Swapping residues on a nanobody against a HicB family antitoxin

The odd one out at this site is an arginine: it is the only positively charged residue in a patch of the target otherwise rich in aspartate and glutamate. Beside those acids lie a few greasy residues on a helix and a strand whose backbone is open to pairing. A binder here has to deal with charge, grease and backbone together.

The target is the HicB family antitoxin of a type II toxin-antitoxin system, from an Acidobacteriota bacterium. Its sequence: MAVVHIEAEIPWRIRRVYGEHWVGICDPLELTVESETWADLMEDIALTLDAMLHDLLSNNELDQFLQDRGWTAHGPTDGAEAVRFDVPFIPALVQPDDSTAAFHR
The binder is a nanobody, and the starting sequence was: EVQLQASGGGLVQAGGSLRLSCAASGSDVPILRMAWYRQSPGKERELVAKSGSGKIKYADSVKGRFTISNDAAKNTVDLQMNSLKPEDTAVYYCNALTLRRPVKGLYTRRVWGQGTQVTVSS

A model of the two together, with the target as the first chain:
Amino acid sequence: MAVVHIEAEIPWRIRRVYGEHWVGICDPLELTVESETWADLMEDIALTLDAMLHDLLSNNELDQFLQDRGWTAHGPTDGAEAVRFDVPFIPALVQPDDSTAAFHR
Amino acid sequence: EVQLQASGGGLVQAGGSLRLSCAASGSDVPILRMAWYRQSPGKERELVAKSGSGKIKYADSVKGRFTISNDAAKNTVDLQMNSLKPEDTAVYYCNALTLRRPVKGLYTRRVWGQGTQVTVSS
């Protein structure tokens, strides 16, 4: 499996909900991820971003998507093997002071 | 909706082997990753092994003894457990990271299967 490294700055807002699980939200990309621990959330965000790029690739939309956002991709270009996207992101923990989120699942 | 079915638990003597299977069924919601966890009495649930996106990771305590594999014919993710020790006694759970596409964007979350008991006697 070939790895393609993405250069991008992708902010994520991270909240702990009821002390039982974690939610990450990326508003620019309209992504939401729920996980049980911080470490799990970091992994699941990476997998979610990889899945998003695979959708774009399968729809022949990936190149335009990267260009529109100024993102660049680096990695093997032979195209003979399956690809995994390594997409960096910037997690920011937000205070769990959103009262509405504390009372809804 | 994705439903997970774990099977293969049982009672075995130390040094023995068991093979657990986790089958996914239900809706056609894509699954990004499958994993096995275990929980011993009085302890927190811990990762045993995971497989997804071409990567496999094992907990240090099971490396070299446990093997996670995909069986495309059965559409299962299996955990082969060899050289079992009394410390491996636990309820084993499988878990899937599922992907949904609401009207806008993408939404991922974890779904758990019911547990299967593994008991390793001295």
């Amino acid at each position: 499996m070939a790895v393609v490294h993405i250069e991008a700055e992708i902010p994520w807002r991270i909240r702990r909900v009821y002390g039982e699980h974690w939610v990450g939200i990326c508003d620019p990309l309209e992504l939401t991820v729920e996980s049980e621990t911080w470490a799990d959330l970091m992994e699941d965000i990476a997998l979610t971003l990889d899945a998003m790029l695979h959708d774009l690739l399968s729809n022949n939309e990936l190149d335009q998507f990267l260009q529109d956002r100024g993102w660049t991709a680096h990695g093997p270009t032979d195209g003979a093997e399956a690809v995994r996207f390594d997409v960096p992101f910037i997690p920011a923990l937000v205070q769990p002071d959103d009262s509405t989120a504390a009372f809804h699942r | 909706e994705v439903q997970l079915q774990a099977s293969g638990g049982g009672l075995v003597q130390a040094g023995g082997s068991l093979r657990l299977s986790c089958a996914a069924s239900g809706s056609d919601v894509p699954i990004l990753r499958m994993a096995w966890y275990r929980q011993s009495p009085g302890k927190e649930r811990e990762l045993v092994a995971k497989s997804g996106s071409g990567k496999i990771k094992y907990a240090d305590s099971v490396k070299g003894r446990f093997t996670i594999s995909n069986d495309a014919a059965k559409n299962t993710v299996d955990l082969q457990m060899n050289s079992l020790k009394p410390e491996d006694t636990a309820v084993y759970y499988c878990n899937a990271l599922t992907l949904r596409r609401p009207v806008k964007g993408l939404y991922t979350r974890r779904v758990w299967g019911q547990g299967t008991q593994v008991t390793v006697s001295s």

Numbering is sequential along each chain. Structures and outcomes alike are computer predictions judged at the interface, not measurements, so whether any of these designs really binds is unknown. A variant became the working design only if it was predicted to beat the current one; otherwise all its swaps were dropped.

The arginine is the target's R84, and the acids include E43 and D44. In the starting model the binder's K50 (CDR2) paired with E43, and R110 (CDR3) with D40, E43 and D44. L32 and R33 (CDR1) and L97 (CDR3) covered L47, while the backbones of L106 and T108 (CDR3) hydrogen-bonded along the strand from E30 to E34.

The first variant was G54A + L97F + L106V + Y107H. G54 (CDR2) only came near M1, and L97 packed against D44 and L47. L106 added side-chain contact with L31 and M52 to its backbone bonds, and Y107 packed on T32 and E34 and hydrogen-bonded to E34. The four-swap substitution was predicted to reduce affinity for the target sharply. F97 reached V33 as well, H107 kept the tyrosine's contacts, and V106 lost only M52, so the contacts don't explain so large a drop.

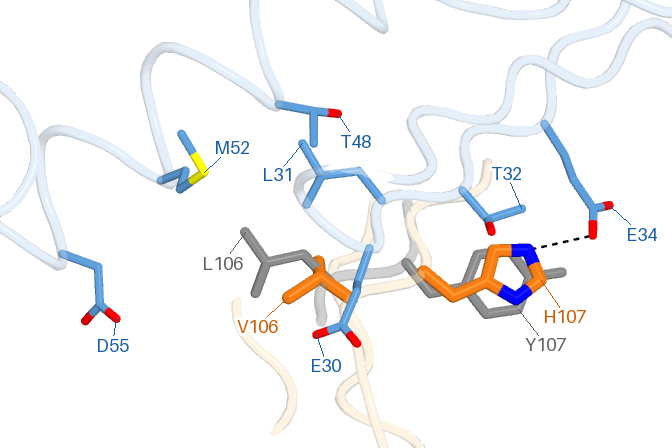
L106V and Y107H in close-up, old side chains gray and new ones orange, with the target's E30, L31, T32, E34, T48, M52 and D55 in blue. Only one of the repeated predictions is pictured each time, with dashes for its possible hydrogen bonds; only those that persist from model to model count as bonds in the text.

Next came Y107R + T108A, neighbors in CDR3. Y107 had the T32 and E34 contacts just described; T108 paired backbone to backbone with T32 and E34, and its side chain touched and hydrogen-bonded to T48. With the binder given these swaps, it was predicted to bind the target worse. R107 formed a salt bridge with E34, but A108 lost T48 while keeping its backbone bonds. Losing that side-chain hydrogen bond may have hurt, though the two swaps can't be separated here.

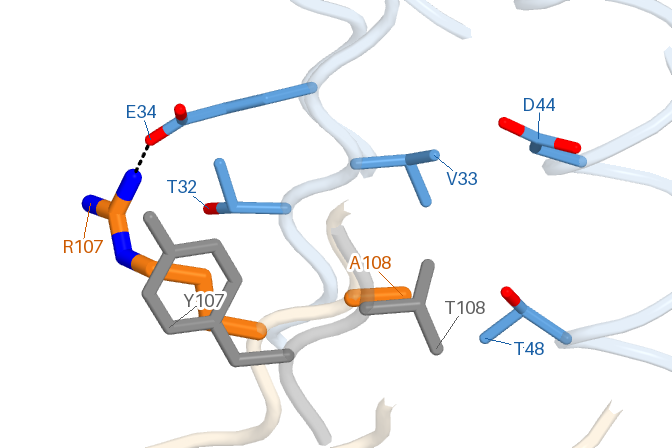
Close-up of T108A and Y107R with the target's T32, V33, E34, D44 and T48.

Then S53F + R101K + L106G + Y107W. S53 (CDR2) sat loosely near M1, L47, D50 and R84, R101 (CDR3) made a salt bridge with D55, and L106 and Y107 held the strand. For this variant, the predicted binding affinity declined steeply. The model never settled on a trustworthy placement, so there are no new contacts to interpret. One possible factor is that glycine at 106 removes the side chain that lay on L31.

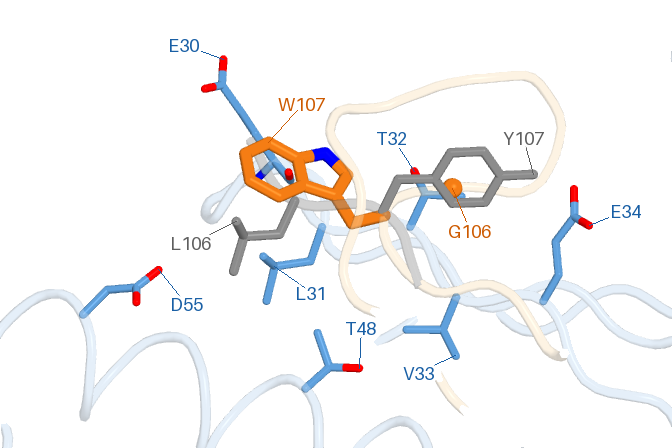
Close-up of Y107W and L106G, the variant laid onto the earlier design's pose, with the target's E30, L31, T32, V33, E34, T48 and D55.

P30Q + G54S + P102I + T108A followed. P30 (CDR1) and P102 (CDR3) had no steady contact with the target, G54 was only near M1, and T108 had its backbone pairing plus T48. Introduced into the binder, these swaps gave an affinity that was predicted to be improved, and all four carried forward into the working design. Q30 and I102 still touched nothing steadily, S54 came near R84 as well as M1, and A108 kept the backbone bonds while trading T48 for V33. A small, greasy alanine plausibly suits V33, but no single swap can claim the credit.

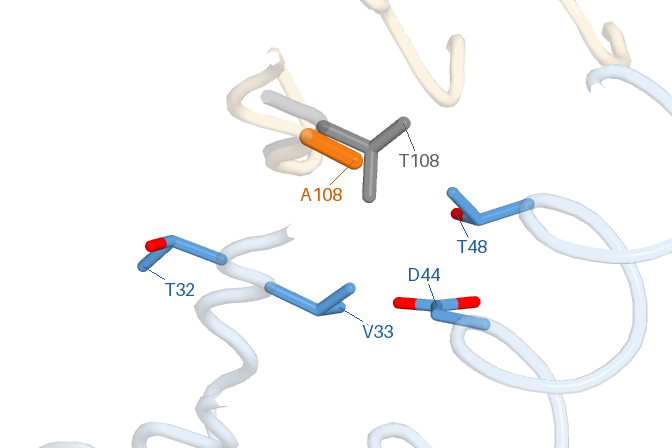
Close-up of T108A with the target's T32, V33, D44 and T48.

On that new base came R33Y + K104H + A108K + R109H. R33 (CDR1) made a salt bridge with E43 and packed on L47; A108 had its backbone pairing and V33; K104 and R109 (both CDR3) only brushed E30 and E34. What this variant did to predicted binding, relative to the working design, was reduce it heavily. Again no dependable pose emerged. Tyrosine at 33 can't supply the positive charge that met E43, which may be part of it.

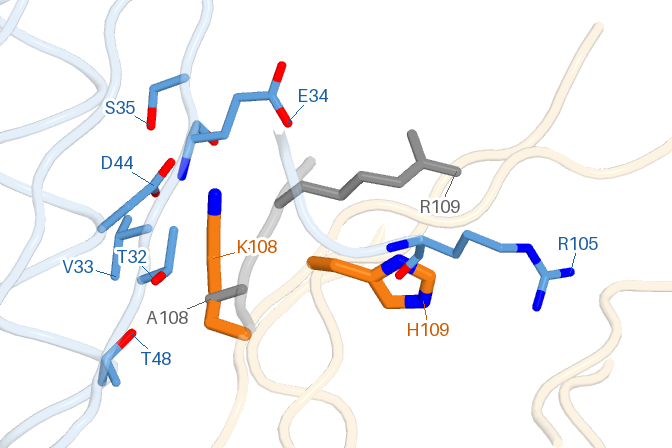
Close-up of A108K and R109H with the target's T32, V33, E34, S35, D44, T48 and R105.

The next variant was Q30K + Y107R + R109Y + R110E. Q30 had no steady contact, Y107 held T32 and E34, R109 only grazed E34, and R110 packed on D40 and D44 with salt bridges to D40, E43 and D44. Recognition of the target was predicted to be far poorer. R107 paired with E34 and Y109 packed on it, but E110 now faced E36, D40 and D44. Putting a negative charge among negative charges is the likeliest problem.

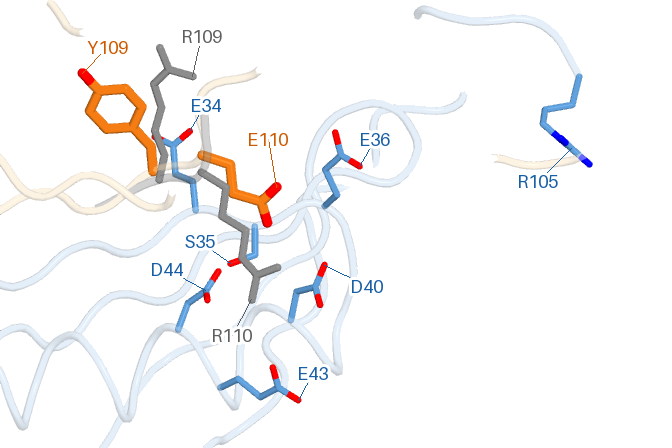
Close-up of R110E and R109Y with the target's E34, S35, E36, D40, E43, D44 and R105.

L32W + K104R came after that. L32 (CDR1) packed on A51, and K104 came close to E30 without settling on it. The double substitution was predicted to reduce affinity greatly. W32 spread over D50, A51 and H54, and R104 gained a salt bridge with D27, yet the whole pose shifted: R33 lost E43 and R110 lost D40. The bulk of tryptophan may have forced that shift.

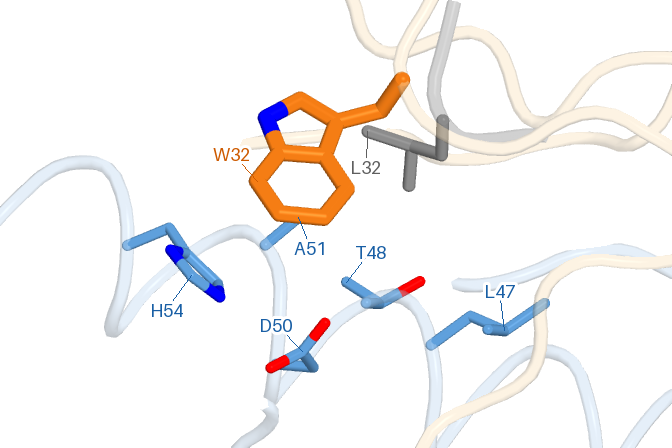
Close-up of L32W with the target's L47, T48, D50, A51 and H54.

L32N + S53H + G105H + Y107S touched three loops. L32 rested on A51, S53 hydrogen-bonded to D50, G105 (CDR3) lay near E30, and Y107 held T32 and E34. If the binder was given these swaps, the prediction was that it would bind much worse. H53 packed on A46 and D50 and its side chain hydrogen-bonded to the backbone of F85, and H105 packed on E30. But the pose shifted, S107 hardly reached T32, and R110 lost its salt bridges with D40 and E43. Serine is probably too small to replace the tyrosine.

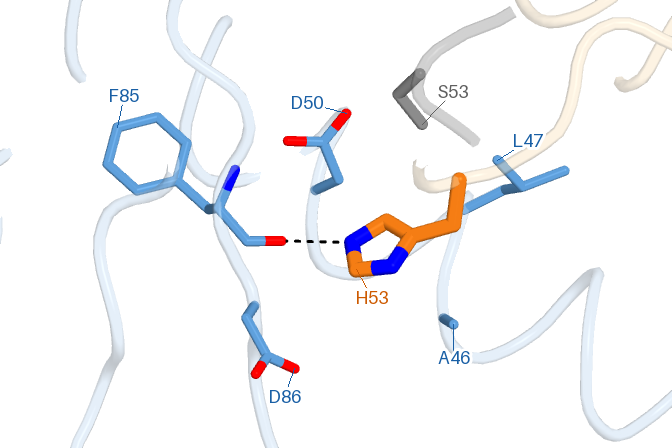
Close-up of S53H, the old binder laid onto the new pose, with the target's A46, L47, D50, F85 and D86.

R100Y + G105L stayed within CDR3. R100 had no steady contact, and G105 was merely close to E30. For this variant, the predicted binding affinity declined. Y100 still touched nothing steadily, while L105 packed on E30. A greasy side chain against a charged one is a poor match, which may be the reason.

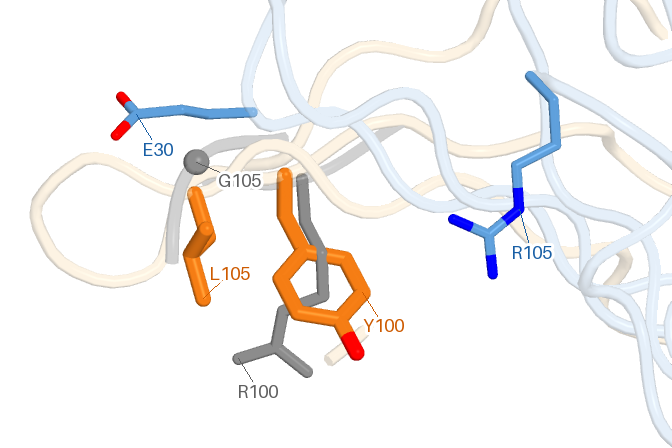
Close-up of G105L and R100Y with the target's E30 and R105.

R33P + Y107F came next. R33 bridged to E43 and packed on L47; Y107 packed on T32 and E34 and hydrogen-bonded to E34. Introduced into the binder, the pair gave an affinity that was predicted to be compromised. P33 kept L47 but not E43, F107 kept its packing but not its hydrogen bond, and R110 lost D40 and E43. The lost polar contacts fit the result: proline has no charge and phenylalanine no hydroxyl.

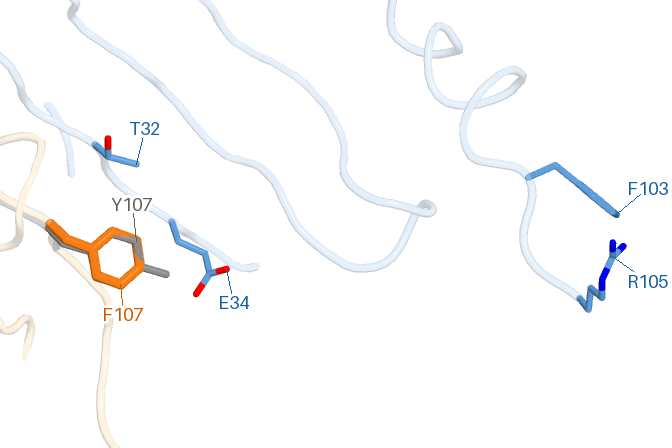
Close-up of Y107F with the target's T32, E34, F103 and R105.

In L32T + K50R + A108N + R110K, the old residues were L32 on A51, K50 (CDR2) in a salt bridge with E43, A108 on the strand and V33, and R110 among D40, E43 and D44. What the variant did to predicted binding, relative to the working design, was reduce it severely. The model gave no pose worth reading, so the contacts can't say why, even though two of the swaps kept the charge.

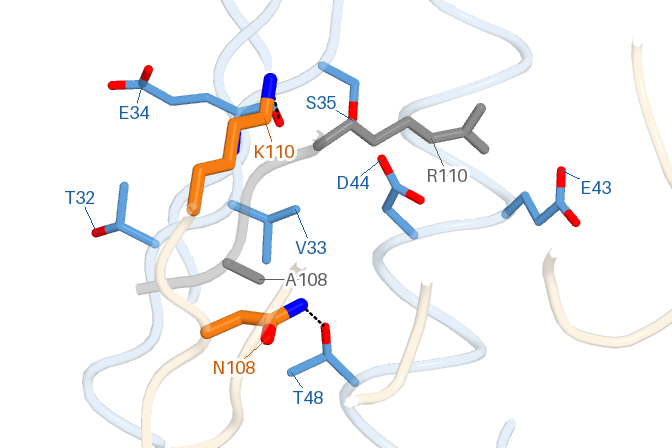
Close-up of A108N and R110K with the target's T32, V33, E34, S35, E43, D44 and T48.

Y107V + R110K paired the T32/E34 tyrosine with the arginine of the acidic cluster. Recognition of the target was predicted to be much poorer. V107 lost steady contact altogether, K110 ended up loosely near E34 and S35, and R33 switched from E43 to D44. Valine is smaller than tyrosine and has no polar group, so it probably left the strand uncovered.

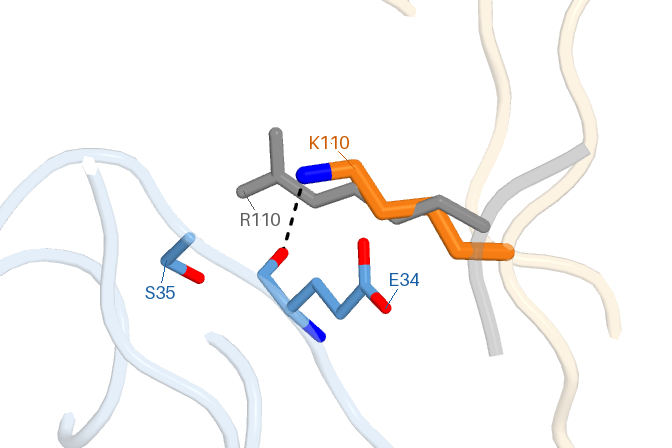
Close-up of R110K, the old binder laid onto the new pose, with the target's E34 and S35.

L32N + R110K kept the lysine but changed its partner, with L32 on A51 and R110 on its three acids beforehand. This substitution was predicted to reduce affinity by a wide margin. K110 did form salt bridges with D40 and D44, though not E43, while N32 sat only loosely by L47 and A51. A polar asparagine beside two greasy residues may be part of the cost.

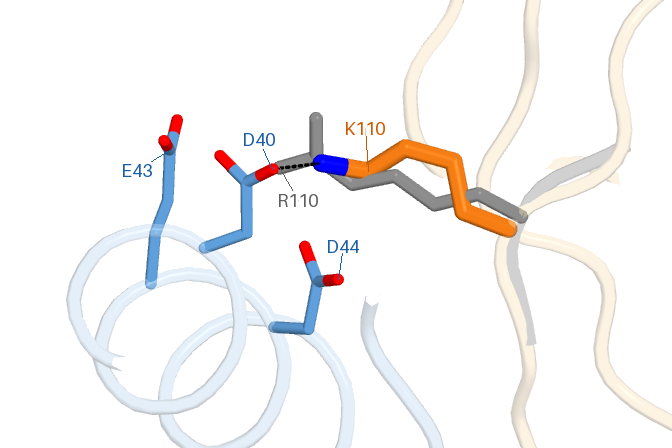
Close-up of R110K with the target's D40, E43 and D44.

L32V + R33K + G105V + A108P was a broader change. L32 lay on A51, R33 held E43 and L47, G105 was near E30, and A108 had its backbone pairing and V33. Given these swaps, the binder was predicted to bind the target worse. The pose shifted. K33 bridged both E43 and D44 and still packed on L47, V32 moved to L47, and K50 found D40. Yet P108 lost the backbone bonds to T32 and E34, and L106 lost its bond to E30. Proline is poorly equipped for backbone pairing, which likely mattered.

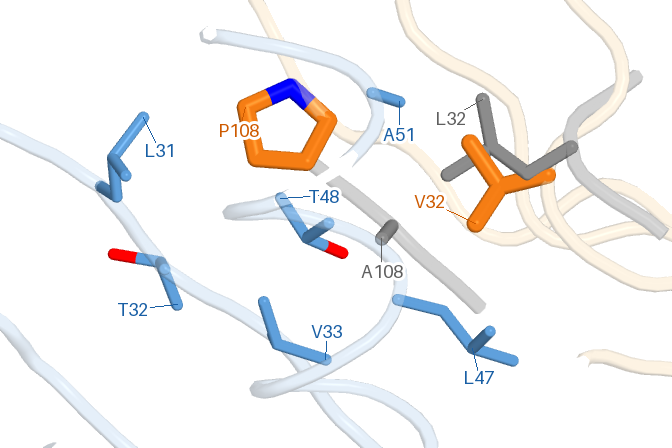
Close-up of A108P and L32V with the target's L31, T32, V33, L47, T48 and A51.

R33N + L99G + G105A + Y107H followed. R33 held E43 and L47, L99 (CDR3) skirted T48, G105 was near E30, and Y107 held T32 and E34. For this variant, the predicted binding affinity fell a long way. N33 kept only L47, G99 touched nothing steadily, A105 stayed near E30, and H107 kept only T32. L32 also lost A51, and R110 lost D40. Uncharged asparagine can't replace arginine's salt bridge, a plausible contributor.

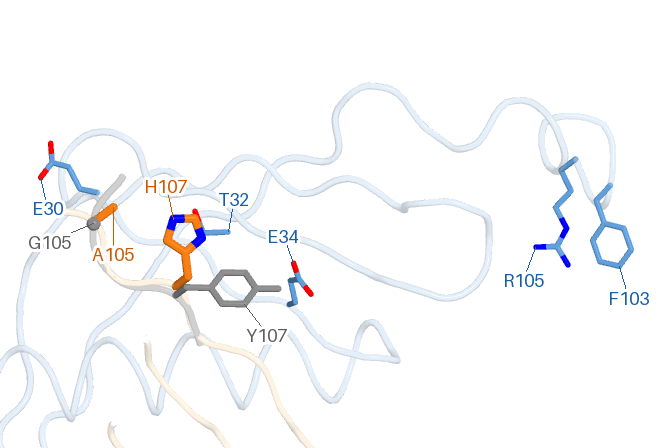
Close-up of Y107H and G105A with the target's E30, T32, E34, F103 and R105.

Y107R + R110N returned to the strand tyrosine and the arginine among the acids. Introduced together, they gave an affinity that was predicted to be compromised. The pose shifted: R107 was only loosely near E30 and L31, while N110 packed on V33 and E34 and its side chain hydrogen-bonded to E34's backbone. R33 moved from E43 to D44, and L106 lost its backbone bond to E30. Uncharged asparagine gave up all three salt bridges at 110, which may have contributed.

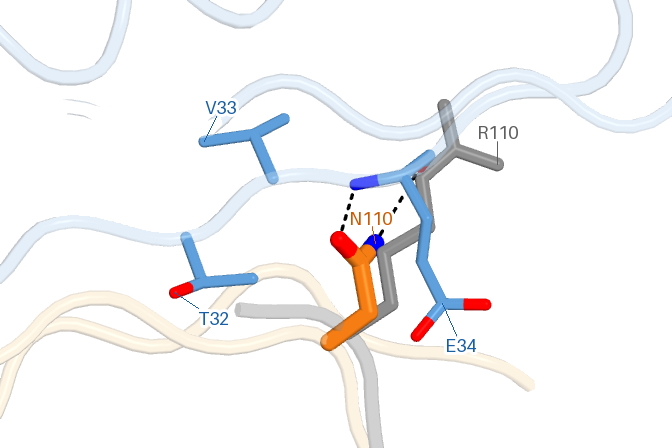
Close-up of R110N, the old binder laid onto the new pose, with the target's T32, V33 and E34.

R33Q + K104G + L106V + Y107R began from R33 on E43 and L47, K104 near E30, L106 on the strand and L31, and Y107 on T32 and E34. What the variant did to predicted binding, relative to the working design, was reduce it. V106 kept every contact and G104 stayed near E30, but Q33 lost E43, R107 only hovered by T32 and E34, and R110 kept D44 alone among its salt bridges. The loss of charge pairing is a reasonable suspect.

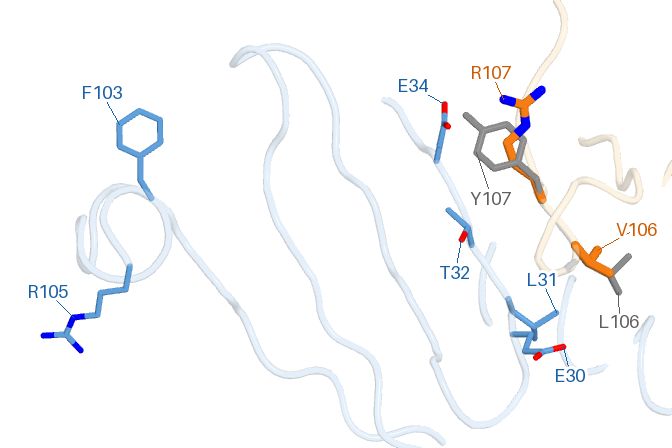
Close-up of L106V and Y107R with the target's E30, L31, T32, E34, F103 and R105.

S54G + R110H put glycine back at 54, where serine had been near M1 and R84, and replaced the arginine that bridged D40, E43 and D44. Recognition of the target was predicted to be better, and both swaps entered the working design. H110 packed on D44 and hydrogen-bonded to it, giving up the three salt bridges, while K55 (CDR2) now packed on R84 despite the like charges. Histidine is smaller than arginine yet still polar, which may suit D44, but the contacts don't fully explain the gain or divide it between the swaps.

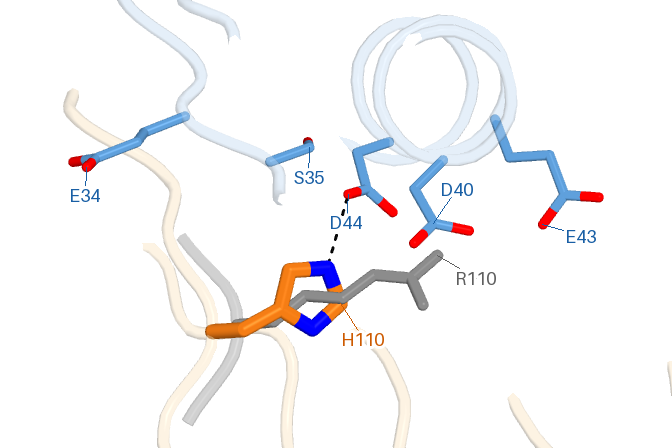
Close-up of R110H with the target's E34, S35, D40, E43 and D44.

That made this the best design overall, predicted to be far better than the start. It differs from the start by P30Q, P102I, T108A and R110H, with position 54 back to its original glycine. Its sequence: EVQLQASGGGLVQAGGSLRLSCAASGSDVQILRMAWYRQSPGKERELVAKSGSGKIKYADSVKGRFTISNDAAKNTVDLQMNSLKPEDTAVYYCNALTLRRIVKGLYARHVWGQGTQVTVSS

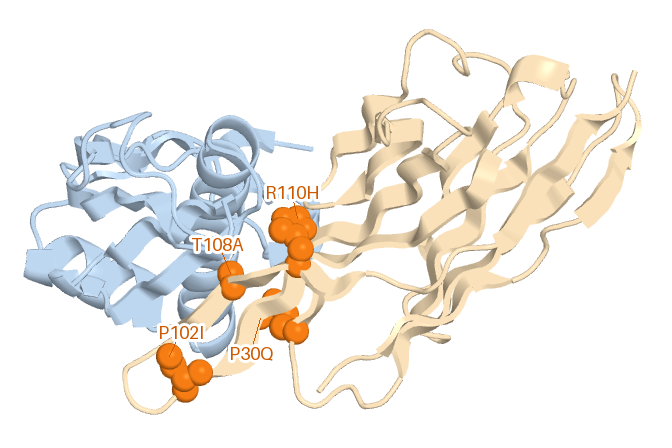
The whole final complex, target pale blue and binder pale orange, with the side chains that differ from the start as orange spheres.

So what does this target want? The predictions favor a positive charge at 33 and 50 to meet E43, though R33K in a four-swap variant still lost out, so charge alone may not be enough at 33. They favor leucine at 32, against A51, and at 97, against D44 and L47. Every variant that changed either one did worse, always alongside other swaps. Tyrosine at 107 has the broadest support: H, R, W, S, F and V all appeared in losing variants, so keep both its ring and its hydroxyl facing T32 and E34. At 106 and 108, protect the backbone pairing with the strand: leucine and a small alanine are favored, and proline at 108 is a risk. At 110, histidine on D44 came out ahead, while glutamate, lysine and asparagine all sat in losing variants. Above all, avoid adding negative charge near D40 and D44, and be wary of bulk at 32 or a side chain at 105. Few of these swaps were tried alone, so treat each as a lean, not a rule.